Student: The target is the head to tail adaptor: MANNKSISDELMKKARGFLRITIENDEVINTEITTLIKACRQDLIRNGITSTKAESEEDSLIETAILLYLKAEFGLDNKNYEKYRNSYETLRTELSLTSDYVNEVVKNVE

The starting antibody Fv, with heavy (HC) and light (LC) chains each numbered sequentially, is: VH: QVQLLESGAVLARPGTSVKISCKASGFNIIDKPMHWVKQRPGQGLEWIGGNDLKKGKIMYDPKFQGRVTITADTSTSTVFMELSSLRSEDTAVYYCARVHLARLDYWGQGTLVTVSS VL: DIQMTQSPSSLSASVGDRVTITCKASQDIPLALSWYQQKPEKAPKSLIYYAKTLDDGVPSRFSGSGSGTDYTLTISSLQPEDFATYYCLQFFSSLLTFGGGTKVEIK

A model of the two together, with the target as the first chain:
């Protein structure tokens, strides 16, 4: 299921900028972007990342994952799809192996 | 704590081979790709190649024309780079480095290889 | 093969100055860029990865920005310990490529 957390205007501006979209009020474009962000969050959660992290707009690596996912999936640009998708999947895999992203509370003190 | 300890400096003659070791501690070398970087005296950094043991993938910069072989021994937690048919331009410091989150986050201290007649 | 053009090759600046170093990729490398600092006779040190994420222990005066082909490392207020050579690295291709380096000299 898609998550229901709202997407900030700031994240939408970053997403449009990353995709080189200058039109801010195109409902079709903005709906595609929000749909894909929600899909990315769900894909992260499906791969073991906590919902708290996957829904974060403050975590820089989660933001990067969202932007890479958008670069791969937005529109019909299949020229570099595999490279952009591989970049996303590599980051997703490394986050899923990082304790801060898969554990809610645990911190080792040495 | 992550550490990468490289083997000692080497003095070699042209046309011979050198094999550099990089012993890793603090992580499992199966879990993080290990790459090699060359730096000639007074020059910049040059990527040589890397080995991703989990994916079973090895990549080399074509500039080394098959003269480089990267291997690993998981039982000793050690990665190796062998450079054959040594030339004077192979005189350089060679670094091993660990890949994590699209960067080389830990580096060995470097191994100086000097190729002289 | 992705080429990285780093500029300037060297610069001189005073303590407190804002320093900007750029890397331009020959093709799109969506955020797959990292920055390194190297002091004489030392191994490089990772500063920034995924274009803008600071590595652990890196002072906040360092920042990264950019996307696509154009990336920037900024030192907001140069300190004496920032004398070093800086390199970018693209990690988008399986064949990694360093920029040529930027030597930062303190006046």

Tutor: All structures and binding effects here come from computation rather than measurement.

Student: The first variant combines HC L101M and LC L31D. HC L101 touches target E94 and forms a backbone hydrogen bond with it, while LC L31 rests against target F18, T64 and L67. What happens?

Tutor: Predicted affinity decreases sharply. The methionine touches target E94 and L95 without the hydrogen bond, and the aspartate loses F18 and only grazes T64 and L67. A charge probably suits that largely nonpolar patch poorly, though either substitution could be responsible.

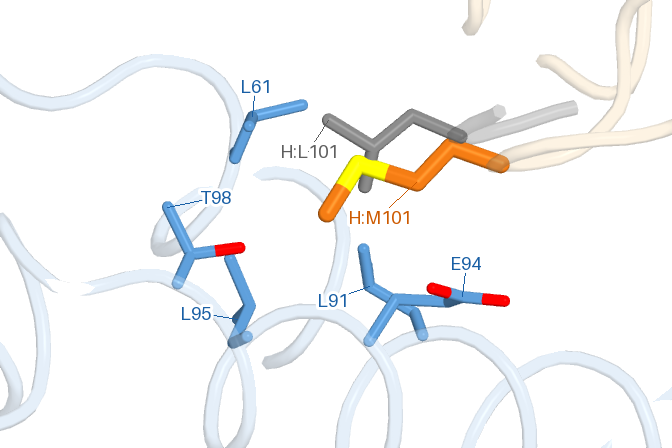
HC L101M near target E94 and L95, with the old side chain gray, the new one orange and target residues blue. Dashes in these pictures mark polar contacts in a single prediction; the text follows the consensus of the predictions, so the two can differ.

Student: Back on the starting design, what about LC D28L with LC L31I? D28 has a salt bridge to target K71 and a hydrogen bond to Y84, and L31 covers the target's F18 patch.

Tutor: This variant is predicted to bind far more weakly. No reliable pose emerges, so its contacts are unknown. Leucine cannot make aspartate's polar bonds, which may contribute.

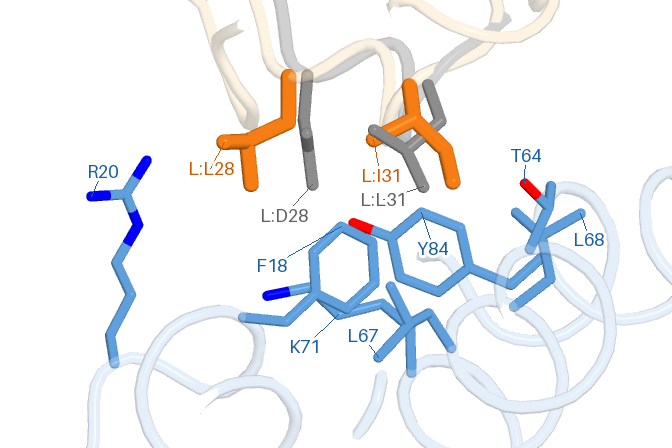
LC D28L and L31I near target F18, L67, K71 and Y84.

Student: And LC P30Y with LC F92Y? The proline touches target F18, K71 and Y84, and the phenylalanine touches K83 and Y84.

Tutor: Predicted affinity hardly changes, so the starting design stays. LC Y30 lies against target K83 and Y84, while LC Y92 only brushes K83 and S87. The salt bridge to K71 disappears, and gains may simply offset losses.

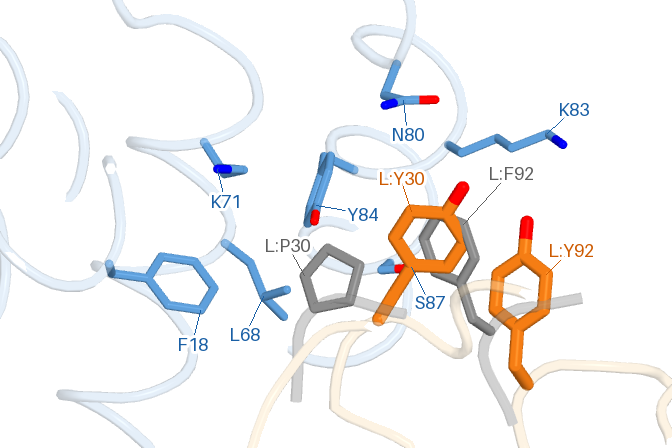
LC P30Y and F92Y near target K71, K83, Y84 and S87.

Student: What do HC K55Q and HC H100F do? The lysine just grazes target T90, and the histidine grazes E94 and T98.

Tutor: They are predicted to strengthen binding, giving the best design so far. HC Q55 has no lasting contact, while HC F100 settles against target E94. The ring may cover the carbon stretch of that glutamate better, but neither substitution is tested alone.

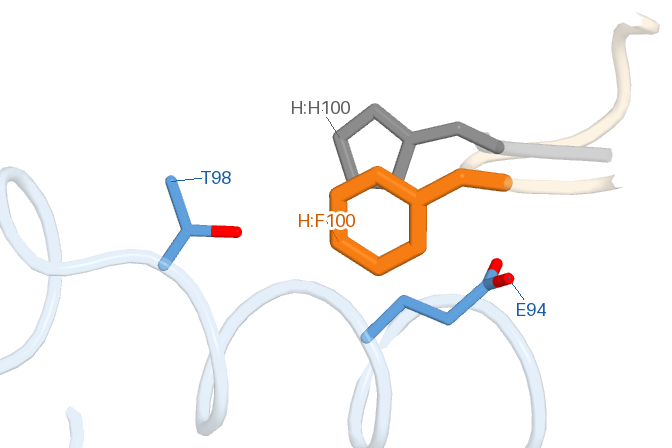
HC H100F beside target E94 and T98.

Student: Building on that, what about LC L31S and LC T53I? L31 contacts target F18, T64 and L67, while T53 hydrogen-bonds to target S60 and touches L61.

Tutor: There is a large decrease in predicted affinity. The serine keeps only a faint contact with F18, and the isoleucine touches S60 and L61 without the hydrogen bond. Either lost nonpolar coverage or the lost bond could matter.

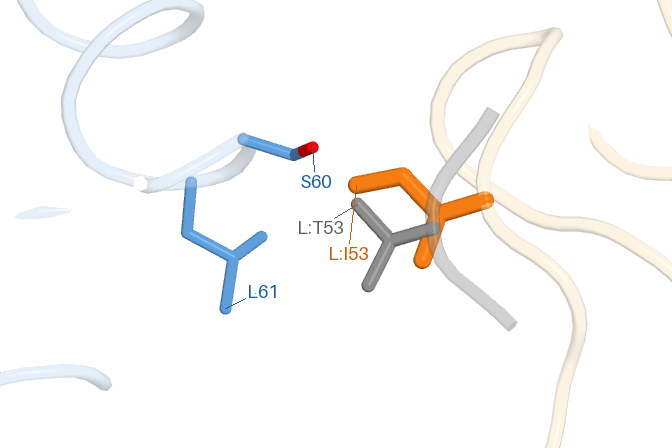
LC T53I beside target S60 and L61.

Student: How do LC D28N and LC P30G fare? The aspartate bonds to target K71 and Y84, and the proline now rests on F18 and Y84.

Tutor: The pair is predicted to weaken binding. The antibody adopts a different pose, with the asparagine against target F18 and the glycine scarcely reaching T64. Removing both a charge and proline's rigidity may unsettle the loop.

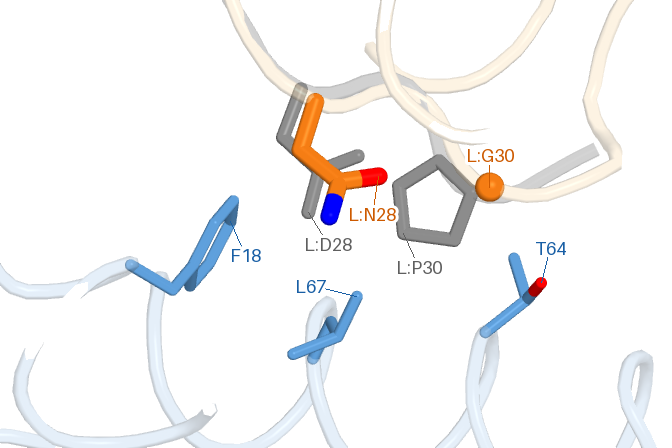
LC D28N and P30G near target F18, T64 and L67, with the old binder laid onto the new pose.

Student: What about LC T53Y alone, replacing the threonine that bonds to target S60 and touches L61?

Tutor: It is predicted to bind more weakly. The tyrosine hydrogen-bonds to target T64 and the S60 backbone, but LC L31 loses target T64 and LC Y49 loses target L61. The large ring seems to gain its bonds at its neighbors' expense.

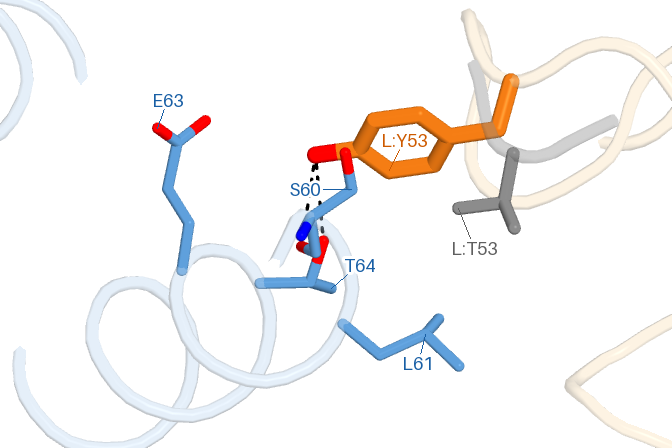
LC T53Y near target S60, L61 and T64.

Student: And LC P30A, where the proline lies against target F18 and Y84?

Tutor: Predicted affinity increases, making this the best design so far. The alanine keeps Y84 and gains a backbone hydrogen bond to target S87, while LC D28 gains one to target K83. Unlike proline, alanine has a backbone NH, and it probably lets the loop settle against this helix.

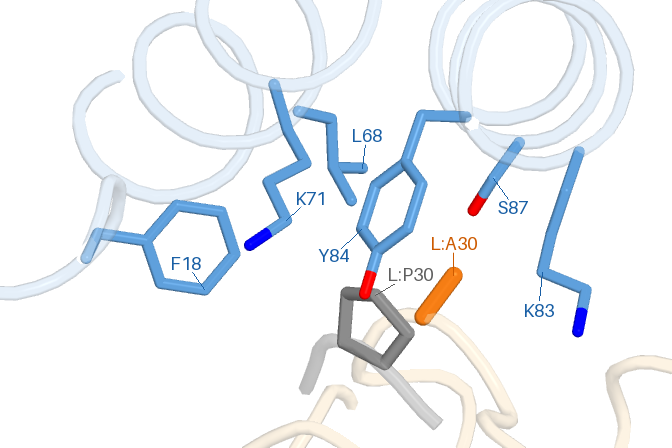
LC P30A near target F18, K83, Y84 and S87.

Student: What follows from LC L31R and LC F92H? The leucine now touches target F18 and L68, and the phenylalanine touches K83.

Tutor: Binding is predicted to weaken. The arginine contacts target F18 and L67 and forms a salt bridge with E63, and the histidine meets K83 and Y84. However, the pose shifts and LC D28 loses its bonds to target K83 and Y84, which regaining K71 may not repay.

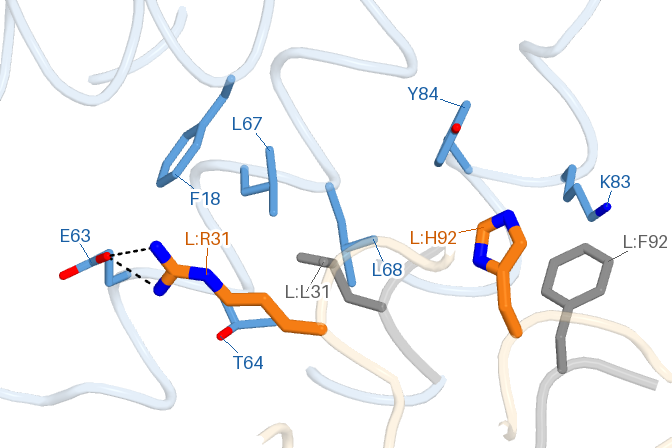
LC L31R and F92H near target F18, E63, K83 and Y84.

Student: What about LC D28N with LC Y49W? The aspartate touches and hydrogen-bonds to target K83 and Y84, and the framework tyrosine leans on L61.

Tutor: Predicted affinity decreases steeply. Without a dependable pose, contacts cannot show whether the lost charge or the larger ring is responsible.

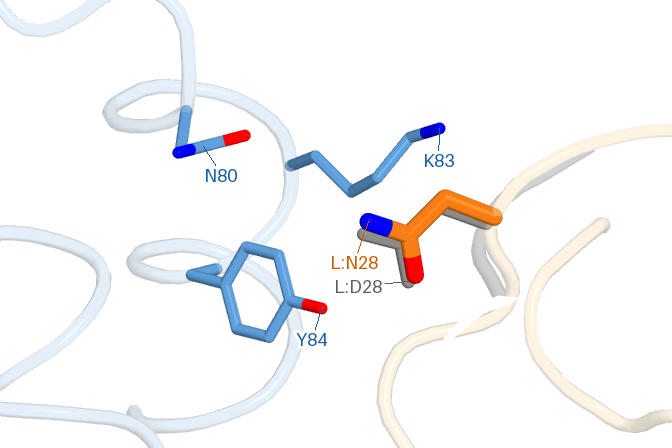
LC D28N near target N80, K83 and Y84, with the variant laid onto the earlier design's pose.

Student: And HC N28S with LC F92E? The asparagine has no stable target contact, and the phenylalanine rests against target K83.

Tutor: This variant is predicted to bind more tightly and becomes the best design so far. The serine makes no lasting contact, and the glutamate still touches K83. Elsewhere, HC F100, LC D28 and LC A30 gain contacts with target E94, N80 and K83, respectively. A negative charge near lysine plausibly helps, though no salt bridge appears and neither substitution is isolated.

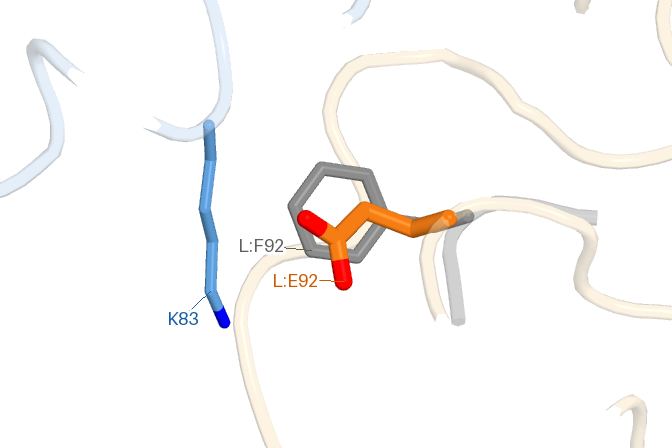
LC F92E beside target K83.

Student: How about HC A102N and LC Y49M? The alanine skims target E94, and the tyrosine contacts L61.

Tutor: Predicted binding is about the same, so neither is kept. The asparagine only skims target T90 and E94, while the methionine maintains the L61 contact, which apparently needs no aromatic ring.

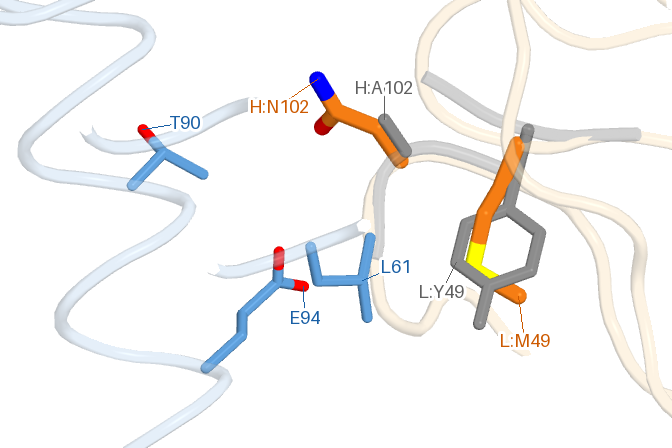
LC Y49M and HC A102N near target L61, T90 and E94.

Student: What does LC T53I do by itself? The threonine touches target S60 and L61 and hydrogen-bonds to S60.

Tutor: It leaves predicted affinity essentially unchanged, and threonine stays. Isoleucine touches both residues without the bond, which therefore looks dispensable. That points to LC L31S as the likelier cause of the earlier paired loss, although the surrounding design has since changed.

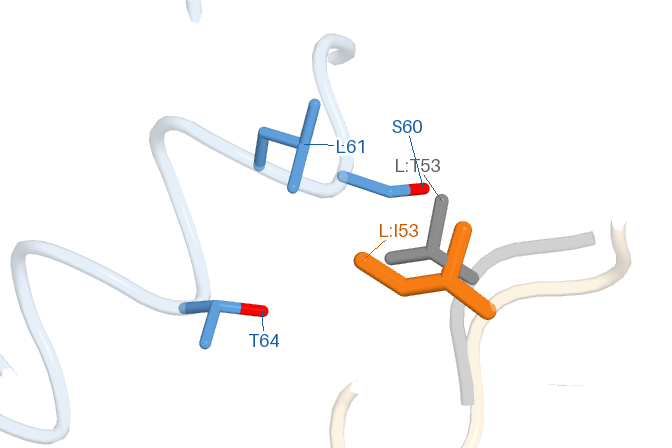
LC T53I near target S60, L61 and T64.

Student: What about HC L101F and LC Y50F? The leucine touches target E94 and has a backbone bond to it, and the tyrosine covers L61, T64 and L91.

Tutor: No real change in binding is predicted, and neither carries forward. HC F101 keeps the bond and also reaches target L61, L91 and L95, while LC F50 keeps T64 and L91 but loses L61. The rings may just redistribute coverage of one nonpolar surface.

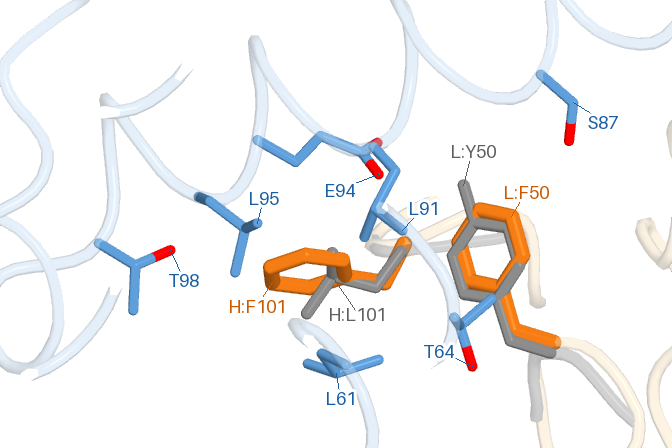
HC L101F and LC Y50F near target L61, L91, E94 and L95.

Student: And HC I58T with LC A30I? HC I58 has no lasting contact, while the alanine touches target K83 and Y84 and has its backbone bond to S87.

Tutor: They are predicted to weaken binding greatly. HC T58 makes no steady contact either. LC I30 still touches K83 and Y84 but loses the S87 bond, and its neighbors LC Q27 and D28 lose contacts too. Branching close to the backbone probably disturbs the loop's fit, though the HC substitution cannot be excluded.

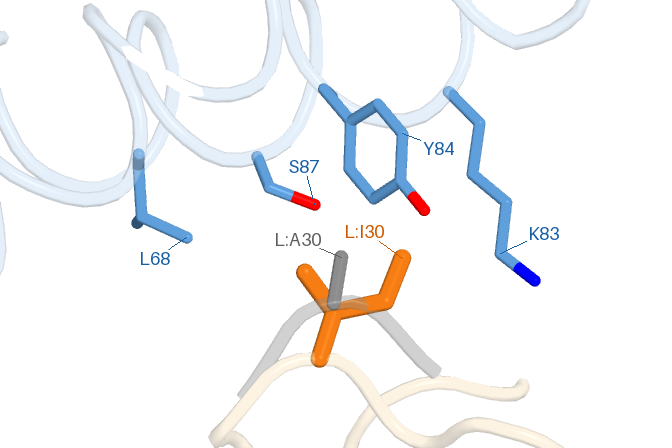
LC A30I near target K83, Y84 and S87.

Student: How do LC T53Q and LC E92Q fare? The threonine sits against target S60 and L61, and the glutamate against K83.

Tutor: Predicted affinity decreases. LC Q53 hydrogen-bonds to target S60 and T64, and LC Q92 still touches K83, so the contacts do not explain the loss. Greater length at LC 53 or lost charge at LC 92 might.

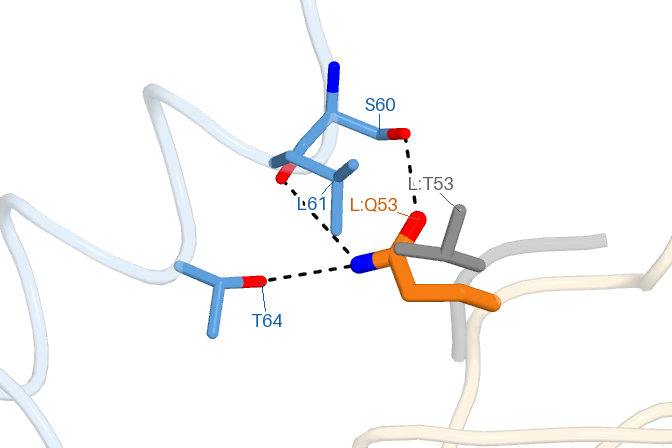
LC T53Q near target S60, L61 and T64.

Student: What about LC D28S alone? The aspartate touches and hydrogen-bonds to target N80 and Y84, with a backbone bond to K83.

Tutor: It is predicted to bind much more weakly. Only the backbone bond survives. Serine is probably too short to reach N80 and Y84, and it offers no negative charge to this lysine-bearing region.

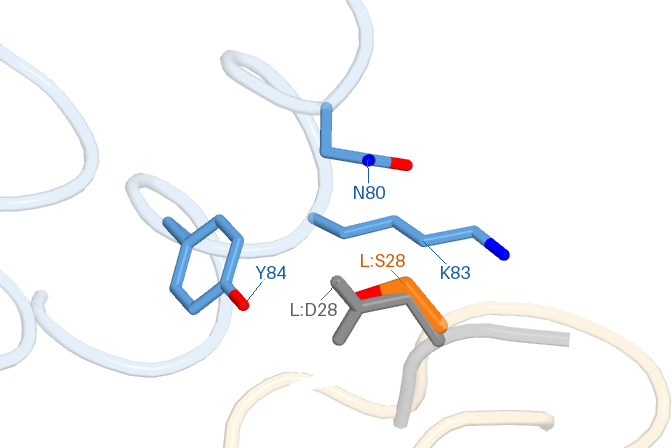
LC D28S near target N80, K83 and Y84.

Student: And HC A102G with LC E92Q? The alanine lightly contacts target E94, and the glutamate lies against K83.

Tutor: Predicted affinity holds about level, and neither is adopted. Both new residues keep those contacts, while LC Y50 gains a hydrogen bond to target E94 and HC F100 loses its contact there. Unless the glycine compensates, the charge at LC 92 matters little, which casts suspicion on LC T53Q in the earlier pair.

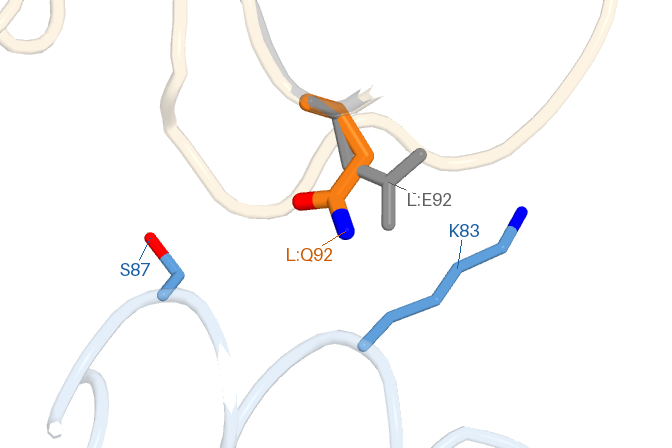
LC E92Q near target K83 and S87.

Student: Which design is best overall?

Tutor: The one carrying HC N28S, K55Q and H100F with LC P30A and F92E, which is predicted to bind far more tightly than the start, with a confidently modelled interface: VH: QVQLLESGAVLARPGTSVKISCKASGFSIIDKPMHWVKQRPGQGLEWIGGNDLKQGKIMYDPKFQGRVTITADTSTSTVFMELSSLRSEDTAVYYCARVFLARLDYWGQGTLVTVSS VL: DIQMTQSPSSLSASVGDRVTITCKASQDIALALSWYQQKPEKAPKSLIYYAKTLDDGVPSRFSGSGSGTDYTLTISSLQPEDFATYYCLQFESSLLTFGGGTKVEIK

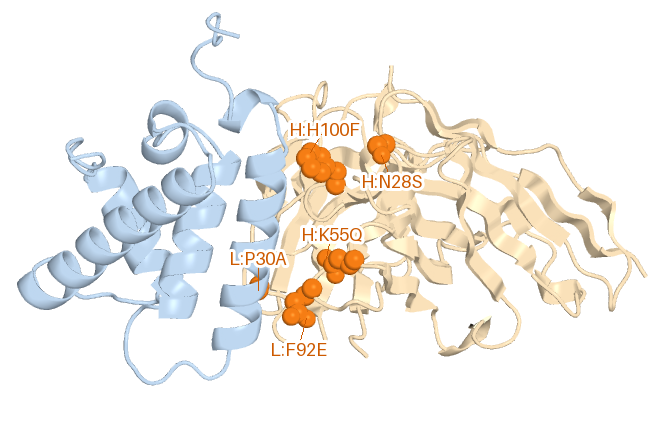
The final complex, with the target pale blue, the binder pale orange and side chains that differ from the start as orange spheres.

Student: So what does this target want from a binder?

Tutor: The predictions favor a first LC binding loop fitted closely against target N80, K83, Y84 and S87. That means aspartate at LC 28 for its hydrogen bonds, alanine at LC 30 to permit backbone bonding, and leucine at LC 31 against target F18 and L68. Single substitutions support the first two, whereas LC 31 changes only in pairs.

Around that loop, they favor nonpolar or aromatic side chains at LC 49 and 50 over target L61 and L91, and at HC 100 and 101 beside target E94, with the backbone bond there preserved. LC 53 suits threonine or isoleucine, and LC 92 suits glutamate or possibly glutamine. LC K52 keeps a salt bridge to target E63, though its contribution is untested.

The predictions argue against replacing LC D28, placing isoleucine at LC 30, making LC 31 polar or charged, and putting long side chains at LC 53. An added hydrogen bond or salt bridge does not assure tighter predicted binding, especially when it displaces neighboring contacts.